Student: How can a small helical binder suit a site that mixes aromatic rings, hydroxyl groups and charges of both signs? The target is the ribosomal N-acetyltransferase YdaF: MSPNNTLQIRPIEARDLDRIWELIYKDETPEWKRWDAPYFEHRAIPYETYRQDAEGHIGREDMWVIEVGGTVYGTVSSYYEDAGKEWLEVGIILHQSDRWNRGLGTRALTLWVSHLFTTRATVRVGLTTWSGNERMMRVAEKVGMQLEGRIRNVRVVDGVRYDSIRMGMLREEWEQRQKRNVSI

The starting minibinder has 67 residues: GKQITHQEVNELFAEYYAMADSLSDADVERFSAYVKSLRERNVDPFVQIHLEDKLSDFEHYVEQRRQ

In silico complex, binder last:
């Protein structure tokens, strides 16, 4: 395997800002948006508008880049759902759908979840997806999450109703998974 | 414009959940419009999704309590 296929996640640096705009904000209908909450609007942001406060992304603890072979292809994110900071929700955007077929989404999200559990006092990590995104549901399962909720027919995509899907993983489940992996 | 943070989203909805029983349908519509305005001022897609998910959950919560 060439070193250029190495996947890592890392904090955002100044050199990433134009690439992040290109991946997330340049296009009105980017490919990743078909899968990531398509029931909510997405809008392109003109480059000059984006750059007015883009440097605020540098060094964020709640949004990192996904880098493959030296090139940024996406981002991972987190936020606390609760005031007690015991419940983190995560997100992932990965450009070009063929990256998902090679397991890169699973690898990136696994790294992100491990980072969060090792650096935060969170009791759990969860994510929200939808019943039309079966790939994300399977990725969450591969990471070690389980289905925790299905709210039927609350999402509309192209006139068709889908369910909101809640997945999650407890700290003790993650710790047990880490012990199993070390023993192997 | 100033962008709303994930924590500010949580604080906003905690306030509205605390008032939920006293909100009229018109109050909920005004709140929905306000949330949409916050979304348009924010370029962070994760905060945008957070706002919309919270609004959807809140509207569902209020609807169930009325029935």
């Amino acid at each position: 395997m060439s070193p250029n296929n190495t996947l890592q996640i890392r904090p955002i640096e100044a050199r990433d800002l134009d690439r992040i705009w290109e991946l997330i904000y340049k296009d009105e209908t980017p490919e990743w948006k078909r899968w990531d909450a398509p029931y909510f609007e997405h809008r392109a942001i003109p480059y000059e508008t984006y750059r007015q406060d883009a440097e605020g992304h540098i060094g964020r603890e709640d949004m990192w880049v996904i880098e493959v072979g030296g090139t940024v292809y996406g981002t991972v994110s987190s936020y606390y759902e609760d005031a007690g900071k015991e419940w983190l929700e995560v997100g992932i955007i990965l450009h070009q759908s063929d990256r998902w077929n090679r397991g890169l989404g699973t690898r990136a999200l696994t790294l992100w979840v491990s980072h969060l559990f090792t650096t935060r006092a969170t009791v759990r990590v969860g994510l929200t997806t939808w019943s039309g995104n079966e790939r994300m549901m399977r990725v969450a399962e591969k990471v070690g999450m389980q289905l925790e909720g299905r709210i039927r027919n609350v999402r509309v995509v192209d006139g068709v109703r889908y369910d909101s899907i809640r997945m999650g993983m407890l700290r003790e489940e993650w710790e047990q998974r880490q012990k199993r992996n070390v023993s192997i | 414009g100033k962008q709303i943070t994930h924590q500010e989203v949580n604080e906003l909805f905690a306030e509205y959940y605390a008032m939920a029983d006293s909100l009229s349908d018109a109050d909920v519509e005004r709140f929905s419009a306000y949330v949409k305005s916050l979304r348009e001022r924010n370029v962070d897609p994760f905060v945008q999704i957070h706002l919309e998910d919270k609004l959807s959950d809140f509207e569902h919560y209020v609807e169930q309590r009325r029935q």

Tutor: It has to cover nonpolar surface while finding partners for the polar groups it buries. All structures and binding outcomes here are computed, not measured. Each mutant is compared with the parent sequence, the best design so far.

Student: Binder Asn10 hydrogen-bonds to target Tyr80's backbone, Pro45 rests on target Ile24 and Tyr25, and Ser56 hydrogen-bonds to target Arg155. Is Asn10His with Pro45Phe and Ser56Asp worth synthesizing for tighter binding?

Tutor: No, it is predicted to bind worse. No reliable pose emerges. Phenylalanine may crowd proline's space, but any of the changes could be responsible.

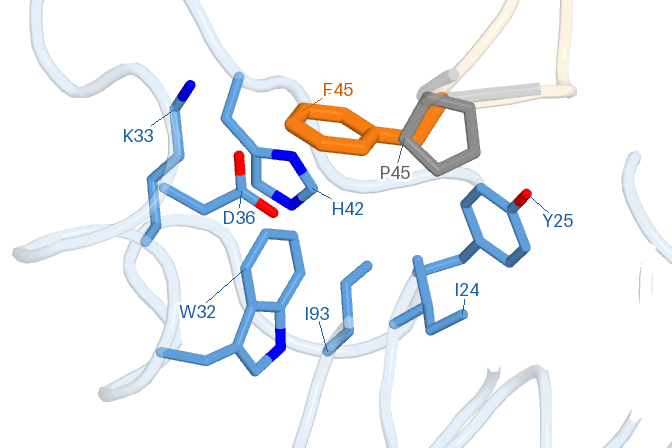
Pro45Phe, with the old side chain gray, the new orange, and target residues including Ile24 and Tyr25 blue. Dashes in these pictures mark polar contacts in a single prediction; the description keeps to bonds found in a majority of the models.

Student: Binder Glu52, in the third helix, lies against target Phe40. Should I expect Glu52Pro to boost binding?

Tutor: No, expect a decline. The binder's placement becomes uncertain, probably because proline breaks the helix's backbone hydrogen bonding.

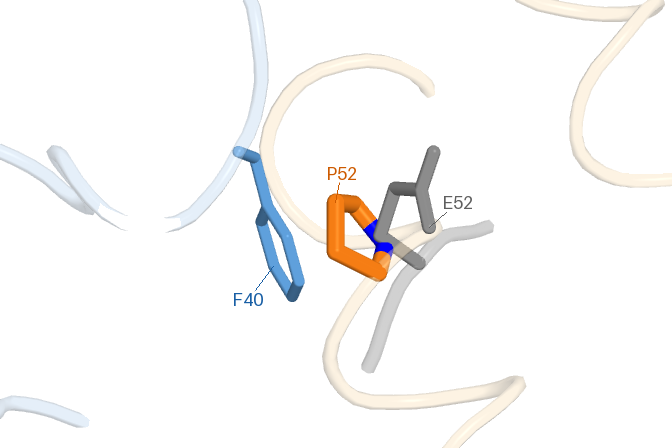
Glu52Pro laid onto the parent sequence's pose, beside target Phe40.

Student: Binder His6 leans on target Tyr79, and Gln48 grazes target Glu41. After His6Ile and Gln48Lys, does the binder attach better?

Tutor: No, it is predicted to attach less well, without a settled pose. Losing the ring against Tyr79 may contribute.

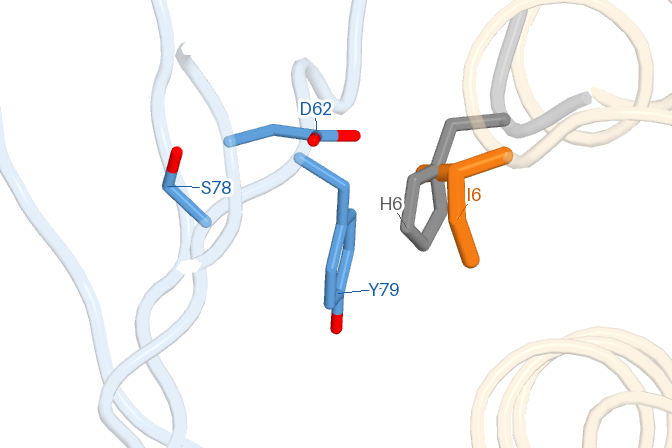
His6Ile near target Asp62, Ser78 and Tyr79.

Student: Binder Phe46 sits among target Met63, Ser77, Gly91 and Ile93, while His50 touches target Tyr79. How would Phe46Asn with His50Met fare?

Tutor: Worse than the parent sequence, by prediction. No dependable arrangement appears, perhaps because both packing rings are gone.

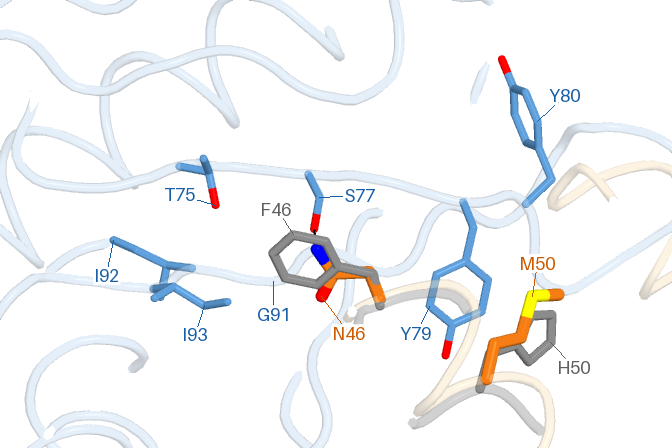
Phe46Asn and His50Met near target Ser77, Tyr79 and Ile93.

Student: Binder Lys54 forms a salt bridge with target Glu81. What happens to affinity with Lys54Glu, plus Phe46Arg in that pocket?

Tutor: Predicted affinity falls. The pose is unresolved, but burying arginine and facing glutamate with glutamate are both plausible costs.

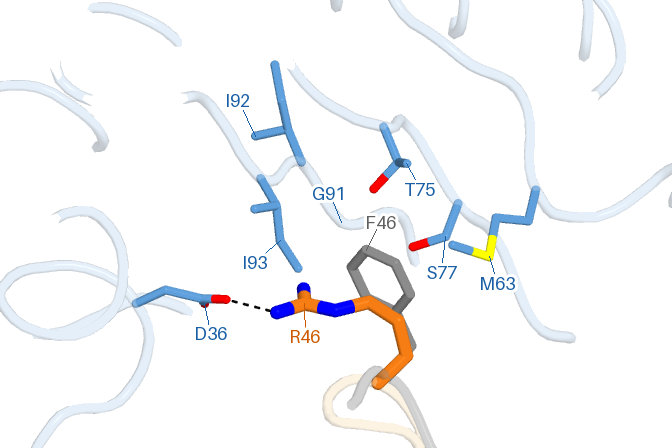
Phe46Arg among target Met63, Ser77 and Ile93.

Student: Binder Ile49 contacts target Ala37 and Phe40. Is Ile49Met worth making alongside Lys54Gln, at the bridge to target Glu81?

Tutor: No, weaker binding is predicted, with no trustworthy pose. Glutamine lacks the bridging charge, and flexible methionine may fit less snugly.

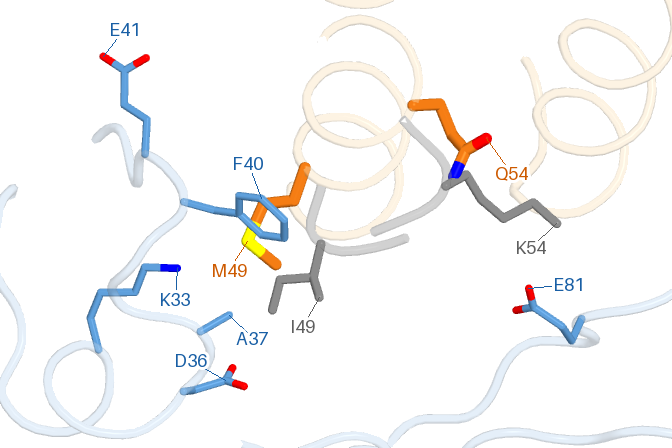
Ile49Met and Lys54Gln near target Ala37, Phe40 and Glu81.

Student: Should I expect a boost from His6Tyr, Phe46Trp and Gln48Glu, at the positions meeting target Tyr79, the pocket and Glu41?

Tutor: No, expect weaker binding. No clear binding mode emerges; tryptophan may overfill the pocket, though its effect isn't isolated.

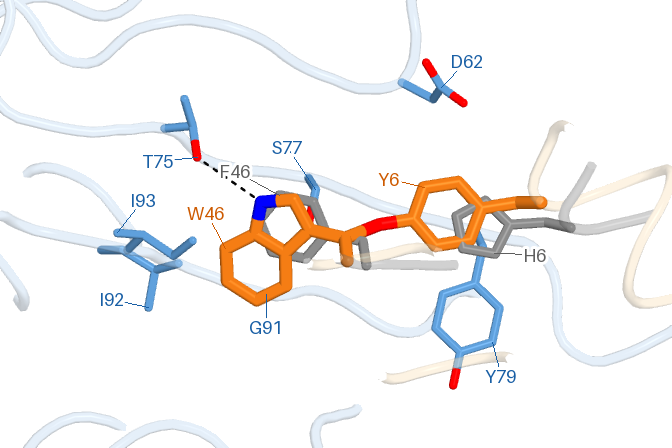
Phe46Trp and His6Tyr near target Ser77, Tyr79 and Ile93.

Student: Binder Glu52 still touches target Phe40, and Ser56 bonds to target Arg155. Does the binder attach better after Glu52Leu and Ser56Thr?

Tutor: Yes, it is predicted to, and this becomes the parent sequence. Leu52 rests on Phe40, while Thr56 keeps the hydrogen bond and also nestles against target Val154 and Arg155. Binder Phe46 loses target Gly91. Added nonpolar contact may explain the gain, though neither change earns sole credit.

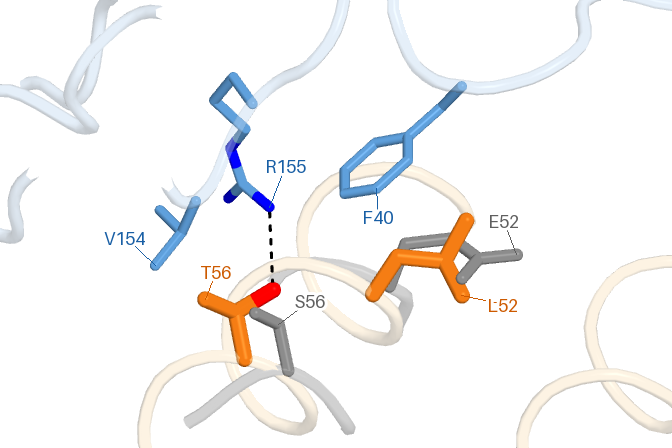
Ser56Thr and Glu52Leu with target Phe40, Val154 and Arg155.

Student: With binder Leu52 now on target Phe40, how would Leu52Gln fare?

Tutor: Likely worse, the predictions say. Gln52 only brushes target Arg155, and binder His60 loses target Ile151. In this setting, leucine seems to suit the aromatic surface better.

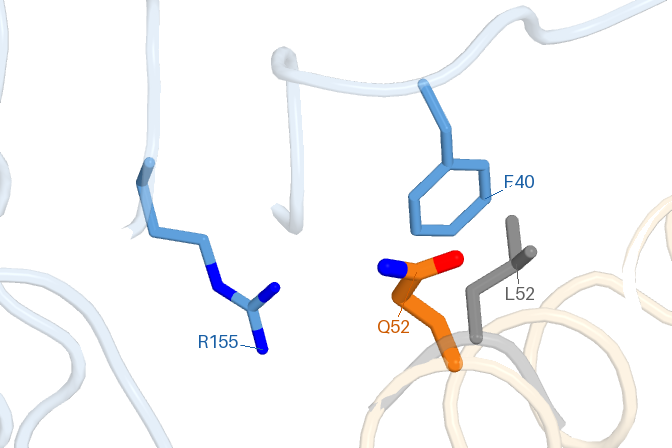
Leu52Gln with target Phe40 and Arg155.

Student: Binder Arg39 pairs with target Glu41, and Thr56 meets target Val154 and Arg155. What do Arg39Tyr and Thr56Tyr do to affinity?

Tutor: Predicted affinity falls sharply, and no convincing pose remains. The salt bridge cannot form, and tyrosine may be too bulky at 56.

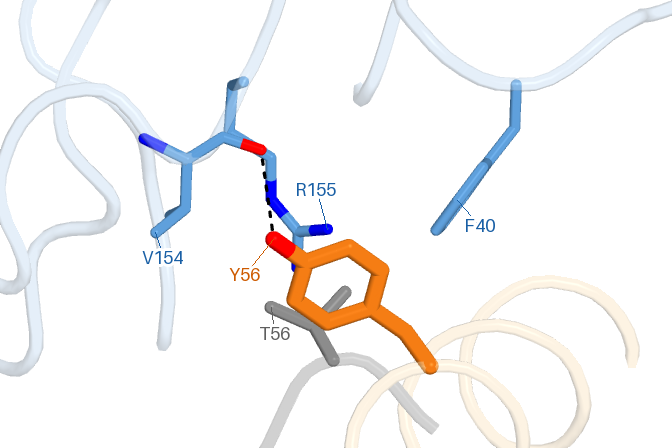
Thr56Tyr with target Phe40, Val154 and Arg155.

Student: Binder Val43, in a loop, skims target Ile45. Is Val43Leu worth synthesizing with Leu52Gln, at the contact with target Phe40?

Tutor: No, it is expected to bind worse. Leu43 contacts Ile45 and its backbone bonds to target Tyr25, while Gln52 retains Phe40. However, binder Asp57 approaches target Glu81, and repulsion may offset the gains.

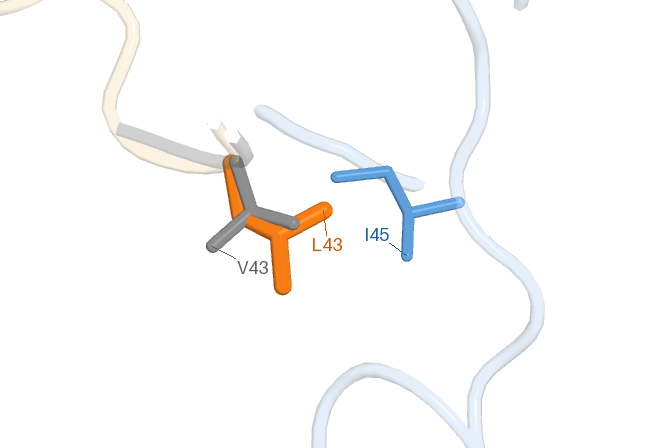
Val43Leu beside target Ile45.

Student: Binder Phe46 currently rests on target Ile93. Should I expect Phe46His to boost binding?

Tutor: No, expect a decline. Yet His46 fits into the pocket and hydrogen-bonds to target Thr75 and Ser77. Binder Asn10 and Lys54 lose packing against target Glu81, which might matter; the pocket contacts don't explain the result.

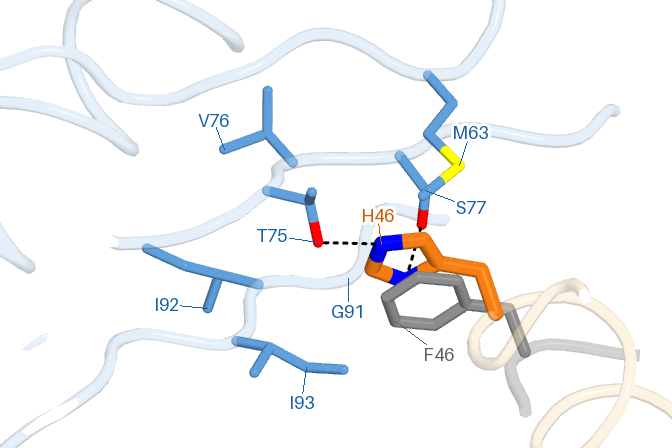
Phe46His among target Met63, Thr75, Ser77 and Ile93.

Student: Binder Val43 skims target Ile45, and Thr56 touches target Val154 and Arg155. Is attachment better after Val43Lys and Thr56Ser?

Tutor: No, modelled attachment is weaker. Lys43 contacts Ile45 and forms a salt bridge with target Asp53. Ser56 keeps the hydrogen bond without threonine's packing, and binder Glu40 loses a backbone hydrogen bond with target Arg43. Such losses may outweigh the bridge.

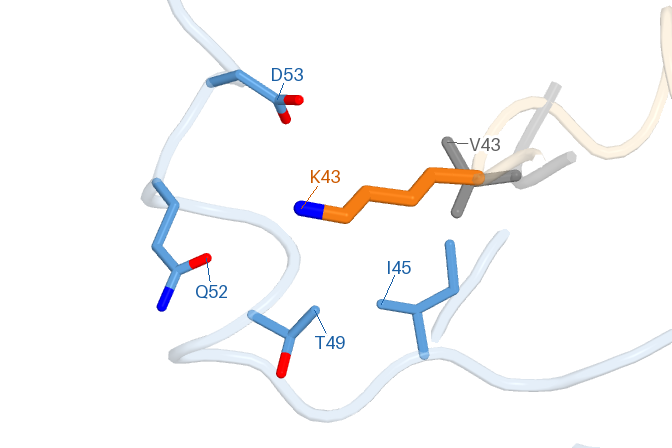
Val43Lys near target Ile45 and Asp53.

Student: Binder Ser32 and Glu59 have no lasting target contacts, while Leu52 touches target Phe40. How would Ser32Ala, Leu52Gln and Glu59Gln fare?

Tutor: They are predicted to fare worse. Gln52 still meets Phe40, but binder Glu40 comes near target Glu41, a possible source of repulsion.

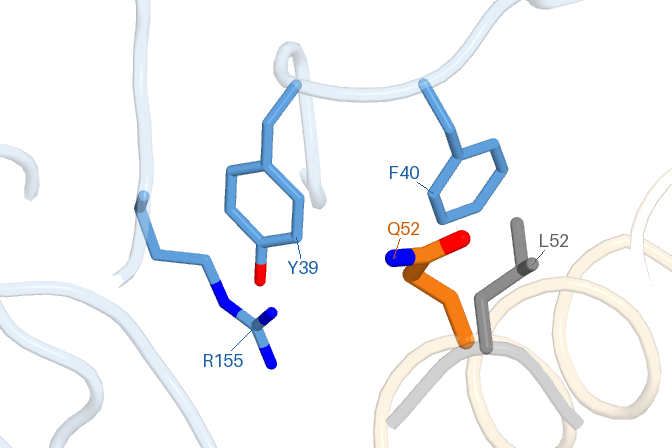
Leu52Gln with target Tyr39, Phe40 and Arg155.

Student: What happens to affinity with Thr56Tyr alone, where threonine meets target Val154 and Arg155?

Tutor: Computed affinity falls, and the pose is uncertain, consistent with crowding. The steeper fall alongside Arg39Tyr suggests that change did additional harm.

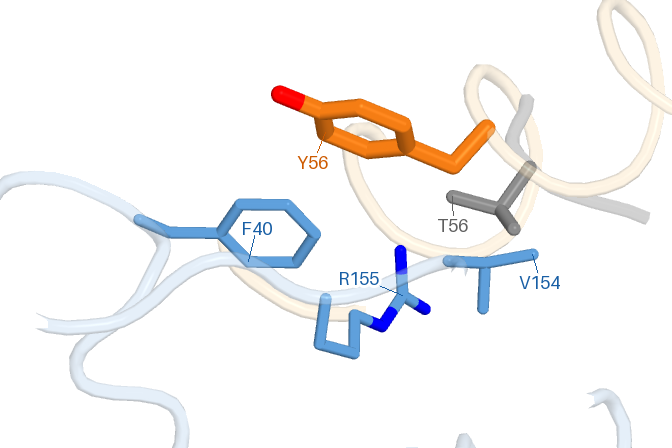
Thr56Tyr beside target Phe40, Val154 and Arg155.

Student: Binder Phe46 touches target Ile93, Leu52 target Phe40, and Thr56 target Val154 and Arg155. Is combining Phe46His, Leu52Gln and Thr56Ser worthwhile?

Tutor: Yes, predicted binding is far better, making this the parent sequence. His46 fills the pocket and hydrogen-bonds to target Thr75 and Ser77. Gln52 and Ser56 both touch Phe40, bonding respectively to target Glu41's backbone and Arg155. The binder shifts, bringing its Gln3 to target Asp53 and its Val43 to target Tyr50.

Phe46His and Leu52Gln each lose alone, and Thr56Ser loses alongside Val43Lys. The benefit therefore seems to be joint, perhaps because the shifted pose satisfies these polar groups together.

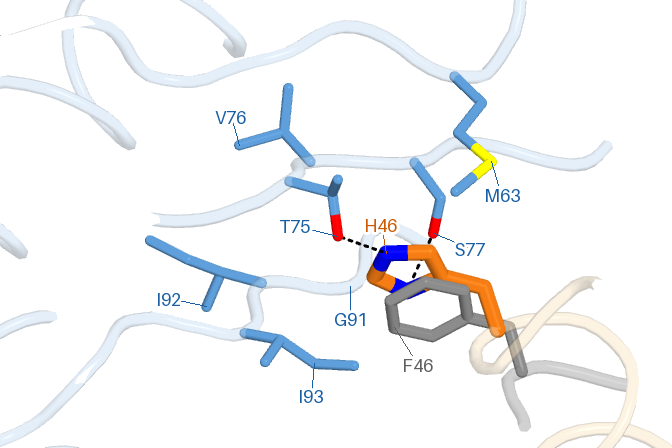
Phe46His among target Thr75, Val76, Ser77 and Ile93.

Student: Binder His6 touches target Tyr79, and Arg39 pairs with target Glu41. Should I expect a boost from His6Thr and Arg39Leu?

Tutor: No, expect a large decline. Thr6 retains Tyr79, and Leu39 makes a backbone hydrogen bond with target Arg43, but the salt bridge is gone. Binder Gln48 also loses its bond to target Tyr25. These polar losses may contribute.

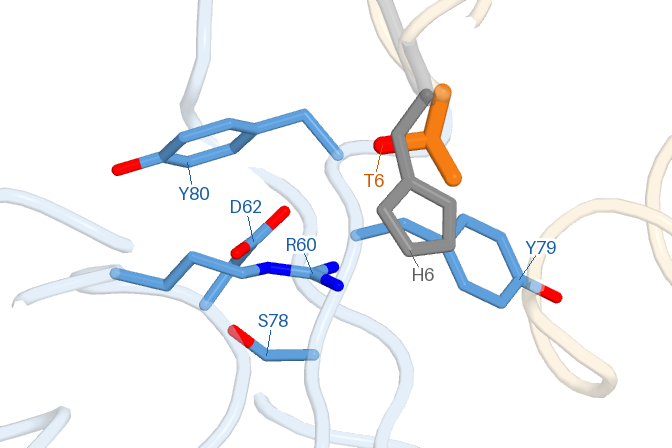
His6Thr near target Asp62, Tyr79 and Tyr80.

Student: Binder Gln7, in the first helix, has no persistent target contact. Does the binder attach better after Gln7Glu?

Tutor: Yes, it is predicted to, and the change is kept. Glu7 has no steady partner either. Binder Arg39 and Gln48 gain target Phe40, and Val43 gains target Ala54, while Gln52 loses its backbone partner and Ser56 leaves Phe40. The effect may be indirect; the contacts don't settle why.

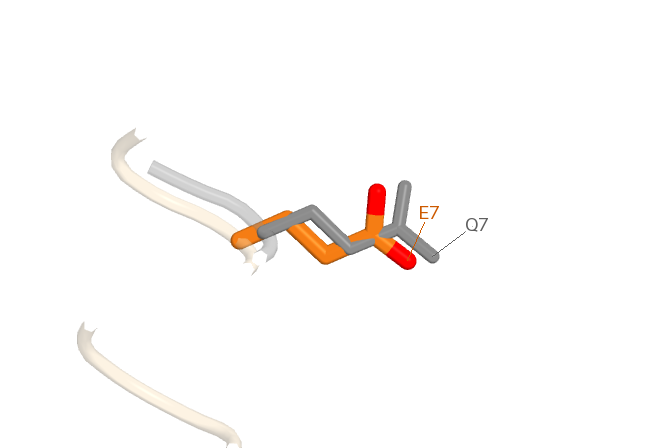
Gln7Glu, with no target residue close enough to draw.

Student: Which design is best overall?

Tutor: That latest mutant, predicted to bind far better than the start, with a confidently modelled interface. It carries Gln7Glu, Phe46His and Glu52Gln, with serine restored at 56: GKQITHEEVNELFAEYYAMADSLSDADVERFSAYVKSLRERNVDPHVQIHLQDKLSDFEHYVEQRRQ

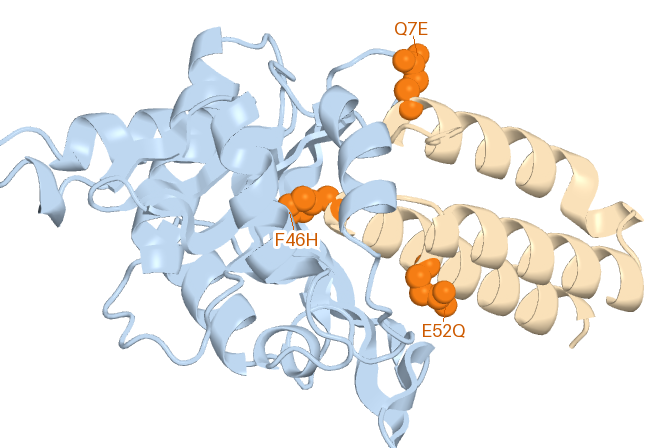
The final complex, with the target pale blue, the binder pale orange and side chains differing from the start as orange spheres.

Student: So what does this target want from a binder?

Tutor: The predictions favor an interface carried by the third helix. Binder His46 offers a compact ring that hydrogen-bonds to target Thr75 and Ser77, though it beats phenylalanine here only in the company of Gln52 and Ser56. Nonpolar Pro45 covers target Ile24 and Ile93, while Gln48, Ile49 and Gln52 surround target Phe40. The rings of binder His6 and His50 meet target Tyr79.

Around these, the favored design matches charges: binder Asp44 with target Arg60, Lys54 with target Glu81, binder Asp53 and Asp57 with target Arg155, and Asp57 also with target Arg166. Glutamate is favored at binder position 7 despite lacking steady contact.

The predictions disfavor proline at binder position 52 and tyrosine at 56. Less certainly, since these changes come in combinations, they disfavor asparagine, arginine or tryptophan at 46 and replacing binder His6, Arg39 or Lys54. They also favor judging changes together, because a side chain that loses alone can belong to the best combination.